Mutating a minibinder against a Lactobacillaceae flavodoxin

The binder covers a surface of flavodoxin with two parts. One is a helix that presents a methionine and a phenylalanine beside polar and charged residues. The other is a cluster of loops and strand ends rich in serine and threonine, with two tryptophans. All structures and changes in binding described here come from computation, not from measurement.

Target sequence: MAKKILIAYYSWSGNTERLAKIIQRVTNGKVFAMKVADGTFSTDMFDTSDRAKKQLETNQLPKLVGELPDVSNYDLVLVGGPVWSGEVSTPVRSFLQQITPSKTKLAPFYTDTVSADSYEKDFKHLVGTSQVVKGLGLTGSDWDTAEKAVVDWSESF

Starting binder sequence: HKFKNKKGEEATFEELLERVKRGIKYYQGPNHNDLIIKVVRFLASFGVPREQILEVVKELEKKYGPVTEETREEIEREIRKGEQ

This is the structural model for those sequences.
Amino acid sequence: MAKKILIAYYSWSGNTERLAKIIQRVTNGKVFAMKVADGTFSTDMFDTSDRAKKQLETNQLPKLVGELPDVSNYDLVLVGGPVWSGEVSTPVRSFLQQITPSKTKLAPFYTDTVSADSYEKDFKHLVGTSQVVKGLGLTGSDWDTAEKAVVDWSESF
Amino acid sequence: HKFKNKKGEEATFEELLERVKRGIKYYQGPNHNDLIIKVVRFLASFGVPREQILEVVKELEKKYGPVTEETREEIEREIRKGEQ
Repeated sequence: MAKKILIAYYSWSGNTERLAKIIQRVTNGKVFAMKVADGTFSTDMFDTSDRAKKQLETNQLPKLVGELPDVSNYDLVLVGGPVWSGEVSTPVRSFLQQITPSKTKLAPFYTDTVSADSYEKDFKHLVGTSQVVKGLGLTGSDWDTAEKAVVDWSESF
Repeated sequence: HKFKNKKGEEATFEELLERVKRGIKYYQGPNHNDLIIKVVRFLASFGVPREQILEVVKELEKKYGPVTEETREEIEREIRKGEQ
């Protein structure tokens, strides 16, 4: 029987959305695009980093727009976002905080141009008791081989 | 000593450098030439003097590699914009 896969992602600059589309093509998973209210972030990296820092310092994570999917309906949920300061972005943190703990497996996917050393450790810490399996991270130079990487990753599901 | 941008935001040079270091970790663009131009534009918008901006560029080139001649010309244009 085929696994039921949810592809839940937040994309700030479009890179994570691009990766999510490749994942959807390979896995035939259902897509959920996380959205934040207009004006929560800008397109400027300095302004966005300032806003995210304040969100973390005040413990005021951004609210997601709309109704969240029930993750218990899926065998696997792939959770994607940009790498912010080497760690999980604030909208994805908000998603992880709001989903109900379940037996559903989670795996992170993430996009970065420099480094993501702490991302999967941070992700695992945020999800608590959920089973977390190996994630997939892409840097800016990896796009030429991204589909191969996604196919290889999907074989471990 | 504080620098000020057109929006009225004030910051010391040390505070601006902290914002640069953090903001670079959010960068999602194509290459280090583009990254460095964005850093220069940010510092110039606060009126940071040419010599301090160029020192930051030198440090970024040590980490990410030298910029192209075209990029160096764009850096000069961005600095001049900030000098009024």

In the starting model, the binder's first helix lies against the target helix, with binder R19 and R22 forming salt bridges to target D50. The following binder loop reaches target W12, N15 and T113, and the second helix covers target M45 and F46. Each mutant is made from, and compared with, the best design so far, called the baseline.

G23A, in the first helix, is predicted to bind far better. Glycine only grazes target M45, F46 and S49, whereas the alanine methyl group packs against M45 and F46. It probably fills a small hydrophobic gap, and alanine also suits a helix better than glycine does. G23A joins the baseline.

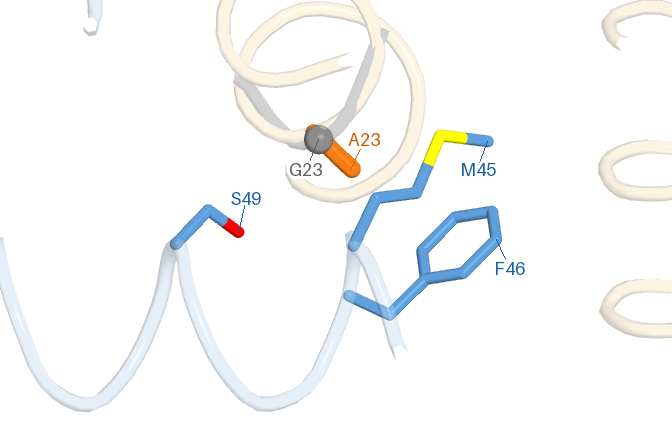
G23A beside target M45, F46 and S49, with the old side chain in gray, the new one in orange and target residues in blue. Each close-up shows one of several predicted models, with close polar atoms joined by dashes; the discussion ignores those that don't recur across predictions.

R22K, one position earlier, has a large negative predicted effect. Arginine pairs with target D50 and rests against target K53 despite their like charges. The lysine mutant cannot be placed reliably, so its contacts are unknown. Since the charge is preserved, arginine's reach or its broad guanidinium group may be what matters.

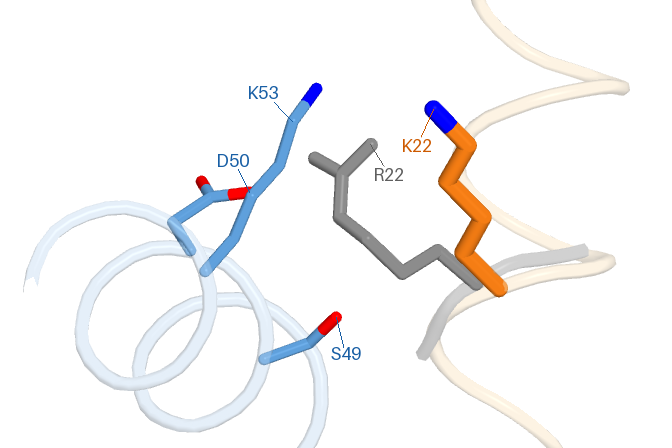
R22K with target S49, D50 and K53.

Y27I, at the start of the loop, scores far below the baseline. Tyrosine touches target M45 and T113, spanning both parts of the site. The mutant yields no trustworthy model of the complex, but a short, branched side chain plausibly cannot cover that distance.

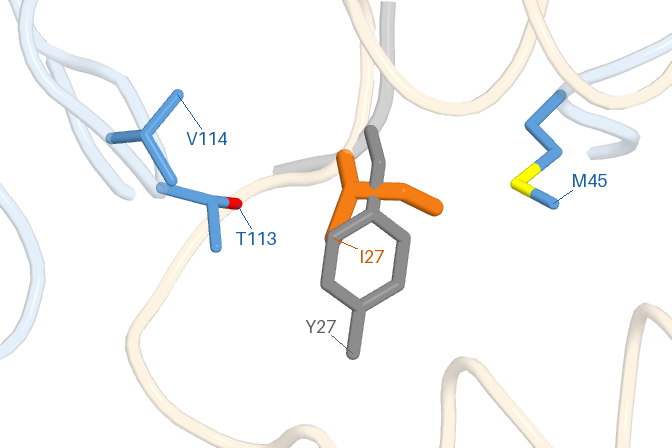
Y27I with target M45, T113 and V114.

Y26L, at the end of the first helix, underperforms badly in silico. Tyrosine lies against target S49, A52, W84 and S85. Leucine keeps S49 and W84 and adds T48, but gives up A52 and S85. Backbone hydrogen bonds from binder K25 to target S85 and from binder G29 to target T113 also disappear, suggesting that the ring helps seat its neighbors.

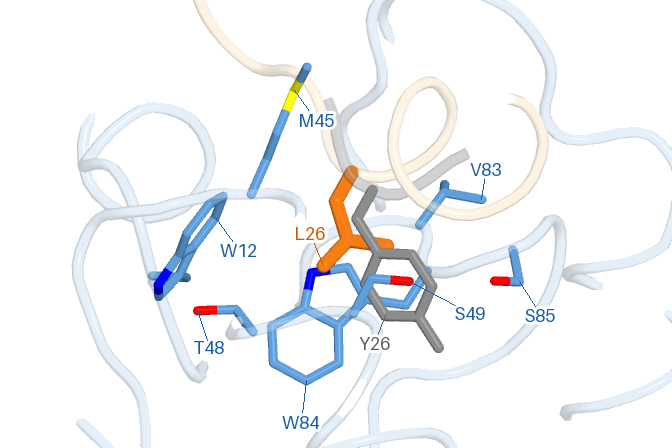
Y26L with target T48, S49, W84 and S85.

K38H, in the second helix, is predicted to bind worse. Both side chains make only marginal contact with target M45 and F46, so the contacts do not explain the result.

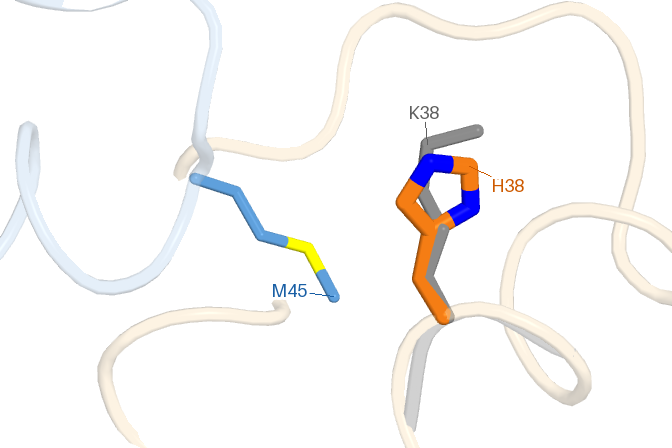
K38H with target M45.

Y26R is computed to be strongly unfavorable. It replaces the ring that meets target S49, A52, W84 and S85 with a flexible, charged chain, and no dependable binding geometry emerges. Together with Y26L, this suggests that neither hydrophobicity nor length alone can stand in for tyrosine.

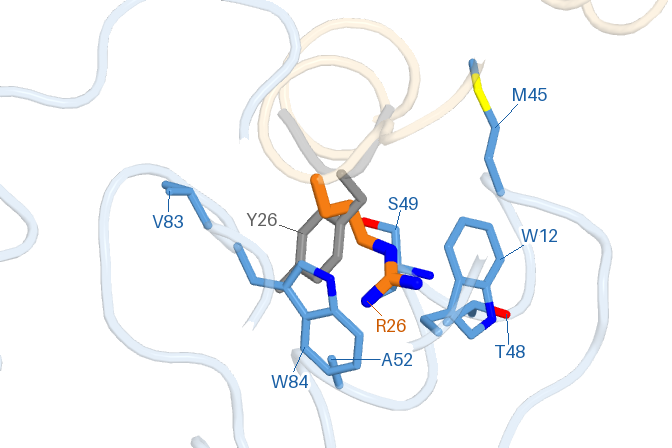
Y26R with target S49, A52 and W84.

For Q28M, in the loop, the predicted effect is strongly negative. Glutamine packs against target W12 and P82, hydrogen bonds to both the side chain and backbone of T111, and uses its own backbone to bond to N15. Methionine fits among target W12, S13, P82, T111 and D112 but makes none of these bonds. Packing apparently cannot replace them in this polar pocket.

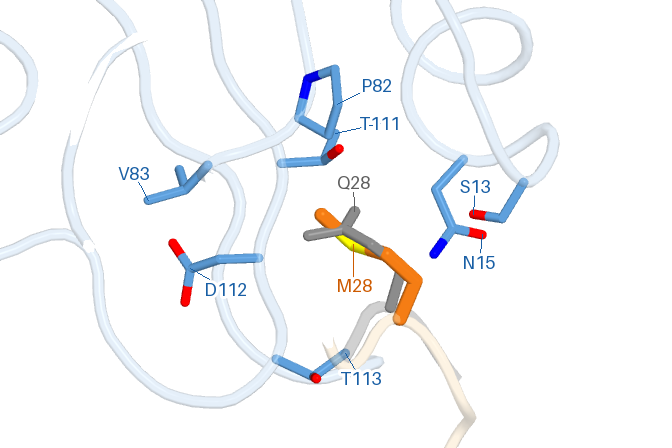
Q28M with target S13, N15, P82, T111 and D112.

K25R, in the first helix, outperforms the baseline in silico. Lysine rests on target S85, and their backbones share a hydrogen bond. Arginine keeps these contacts, adds hydrogen bonds to the side chain and backbone of S85, and forms a salt bridge with target D117. The backbone of binder P30 also gains a bond to target S141. The likely advantage is that guanidinium can donate hydrogen bonds in several directions at once. The baseline becomes G23A/K25R.

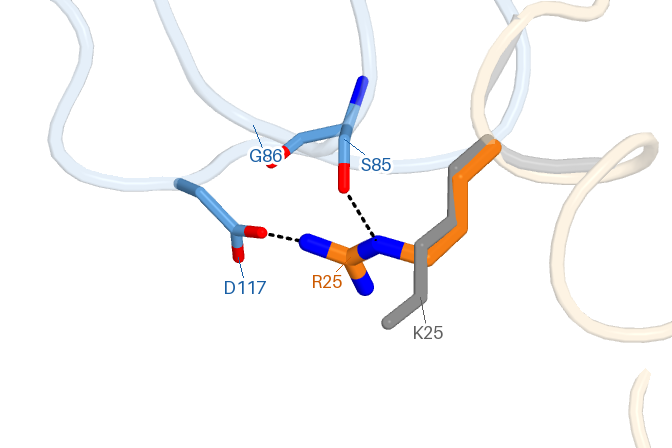
K25R with target S85, G86 and D117.

F42I, in the second helix, is predicted to bind much worse. Both residues contact target F46, but the mutant loses the packing of binder Q28 against target P82 and the bond from binder P30 to target S141. A branched aliphatic chain may match F46 less well than a ring does, shifting the binder.

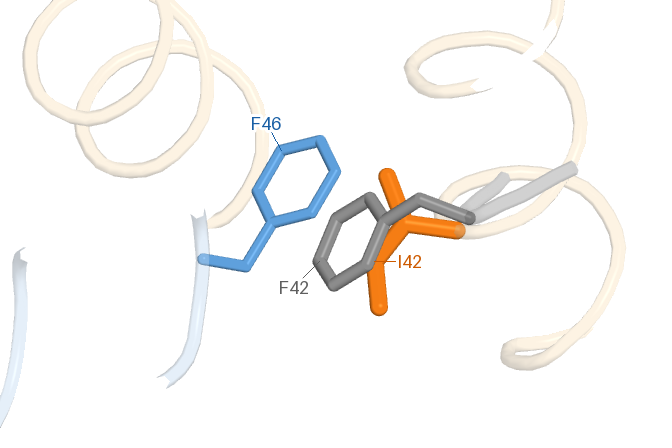
F42I with target F46.

Q28E scores well below the baseline, a large predicted loss. Glutamate retains target W12 and N15 and hydrogen bonds to S13, but loses P82 and the bonds to T111. It has nearly the shape of glutamine, yet is charged and has no side-chain donor, which points to the amide as the useful feature.

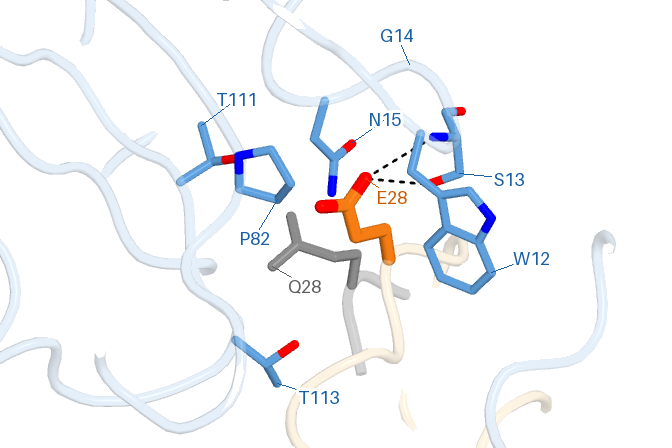
Q28E with target W12, S13, N15, P82 and T111.

V39Y, in the second helix, is computed to be highly unfavorable. Valine scarcely reaches target M45 and F46 in the baseline, while tyrosine packs against both. However, the backbone bonds from binder R25 to target S85 and from binder Q28 to target N15 are lost. The larger residue seems to gain local contact at the cost of displacing other parts of the interface.

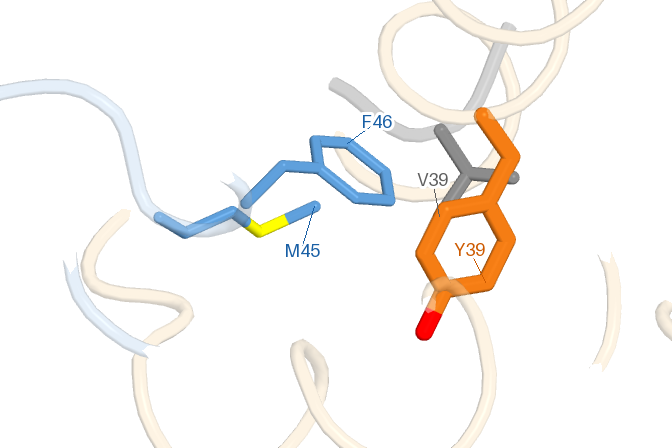
V39Y with target M45 and F46.

G29S, in the loop, has a negative predicted effect. The glycine backbone hydrogen bonds to target T113, whereas serine loses that bond and merely brushes target N15. Binder R25 also shifts from target S85 toward D112 and V114. The loop may depend on a conformation that is easiest without a side chain.

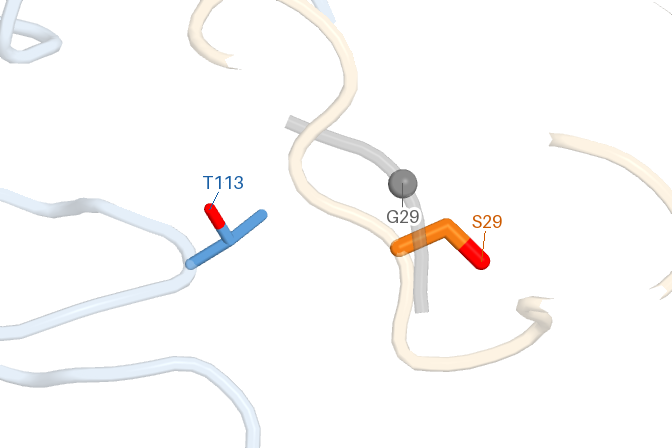
G29S with target T113.

Q28M, now made in the G23A/K25R baseline, again underperforms by a wide margin in silico. Glutamine's hydrogen bonds to target N15 and T111 give way to packing against S13 alone. Arginine at binder position 25 evidently does not make the amide dispensable.

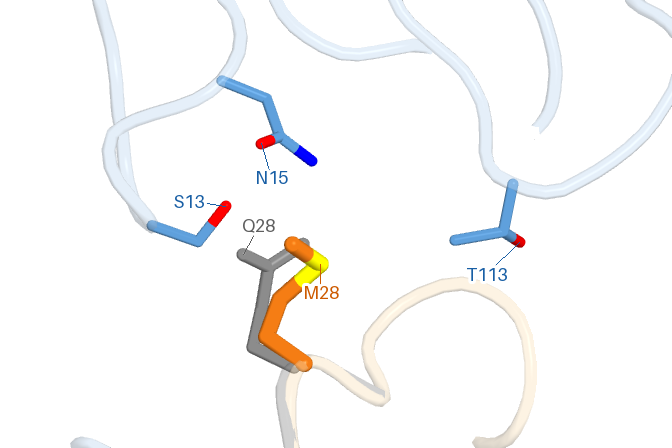
Q28M with target S13, N15 and T113, the old binder laid onto the new pose.

Q28D is predicted to bind far worse. The modelled complex is too uncertain to assign contacts. Aspartate is shorter than glutamine and, like glutamate, lacks a side-chain donor, so it is unlikely to reproduce the bonds to target T111.

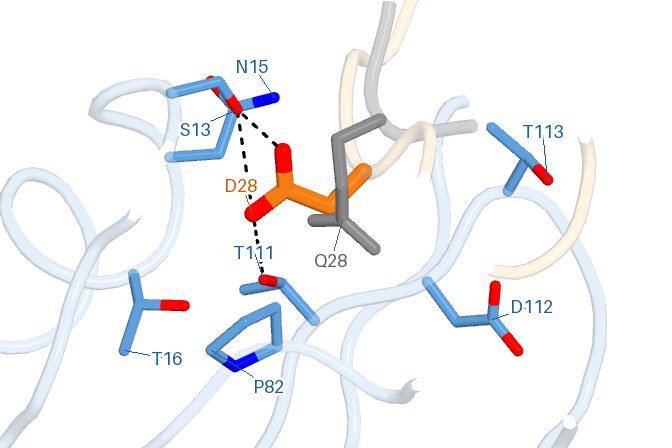
Q28D with target N15, P82 and T111.

Q28R also scores far below the baseline. Arginine lies against target S13 and T113 and makes none of glutamine's bonds to N15 and T111. It has donors to spare, so the pocket appears to select for size and neutrality as well.

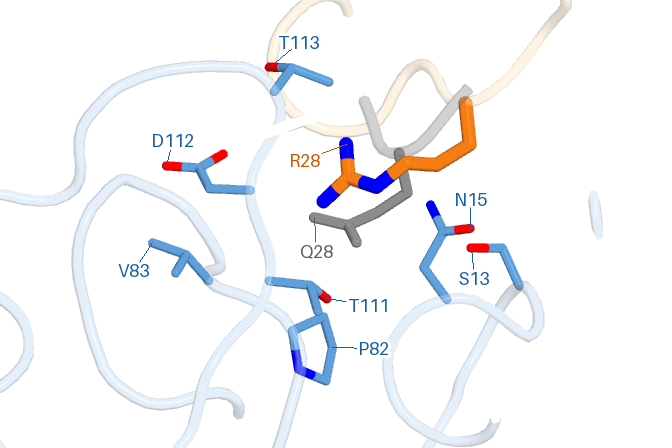
Q28R with target S13, N15, T111 and T113.

The predicted effect of G29F is large and negative. Phenylalanine only skims target N15 and T113, and the backbone bond to T113 is gone, as is the bond from binder P30 to target S141. As with serine, adding a side chain seems to disturb the loop, and the bulkier one costs more.

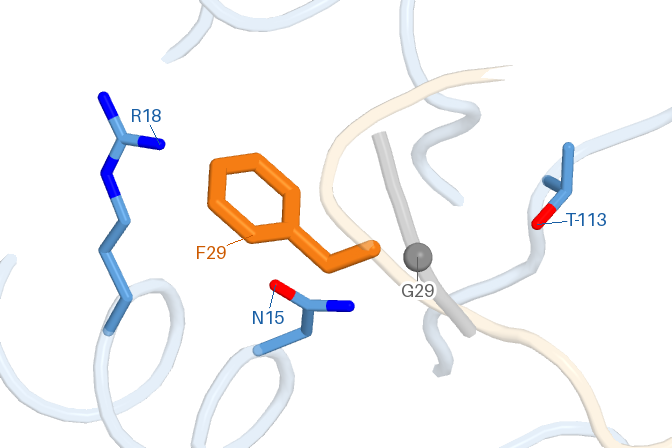
G29F with target N15, R18 and T113.

F42W is computed to be roughly neutral. Tryptophan packs against target F46 as phenylalanine does, and the contrast with isoleucine suggests a preference for an aromatic ring. This mutant also loses the bond from binder P30 to target S141, so that loss alone is unlikely to explain F42I. The baseline keeps F42.

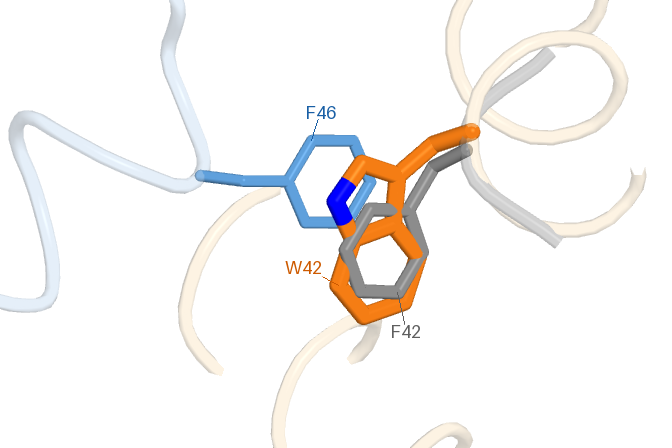
F42W with target F46.

P30D, in the loop, is predicted to bind much worse. Proline's backbone bonds to target S141, which aspartate hardly reaches. Binder R25 and Y26 also lose contacts with target S85, and binder Y27 leaves target T113. These wider changes suggest that proline's rigidity helps hold the loop in place.

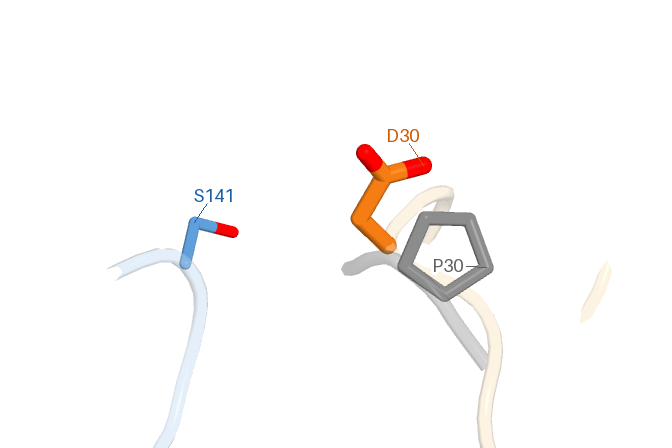
P30D with target S141.

The best design overall is G23A/K25R, which is predicted to bind far better than the starting binder and has a confidently modelled interface.

Final binder sequence: HKFKNKKGEEATFEELLERVKRAIRYYQGPNHNDLIIKVVRFLASFGVPREQILEVVKELEKKYGPVTEETREEIEREIRKGEQ

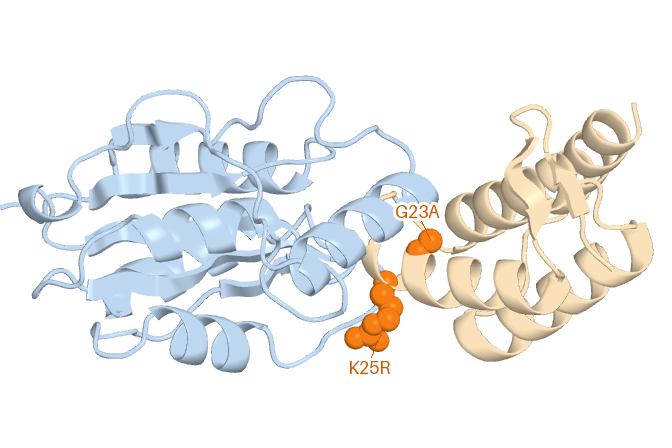
The final complex, with the target in pale blue, the binder in pale orange and the side chains of binder A23 and R25 as orange spheres.

The predictions favor a binder that covers target M45 and F46 with closely fitted nonpolar groups: alanine at position 23 and an aromatic ring at 42, alongside binder V20 and L35. They favor arginine over lysine both at 22, facing target D50, and at 25, facing target S85 and D117. Tyrosines at 26 and 27 link the target's helix to its loops. Position 28 calls for glutamine, whose neutral amide bonds to target T111, followed by glycine and proline, which present their backbones to target T113 and S141.

The changes to avoid, by the same predictions, are aliphatic replacements for the interface rings, a bulky ring at 39, histidine at 38, a charged or nonpolar residue at 28, a side chain at 29 and aspartate at 30. On this surface, a new contact appears to help when it leaves the existing hydrogen bonds intact.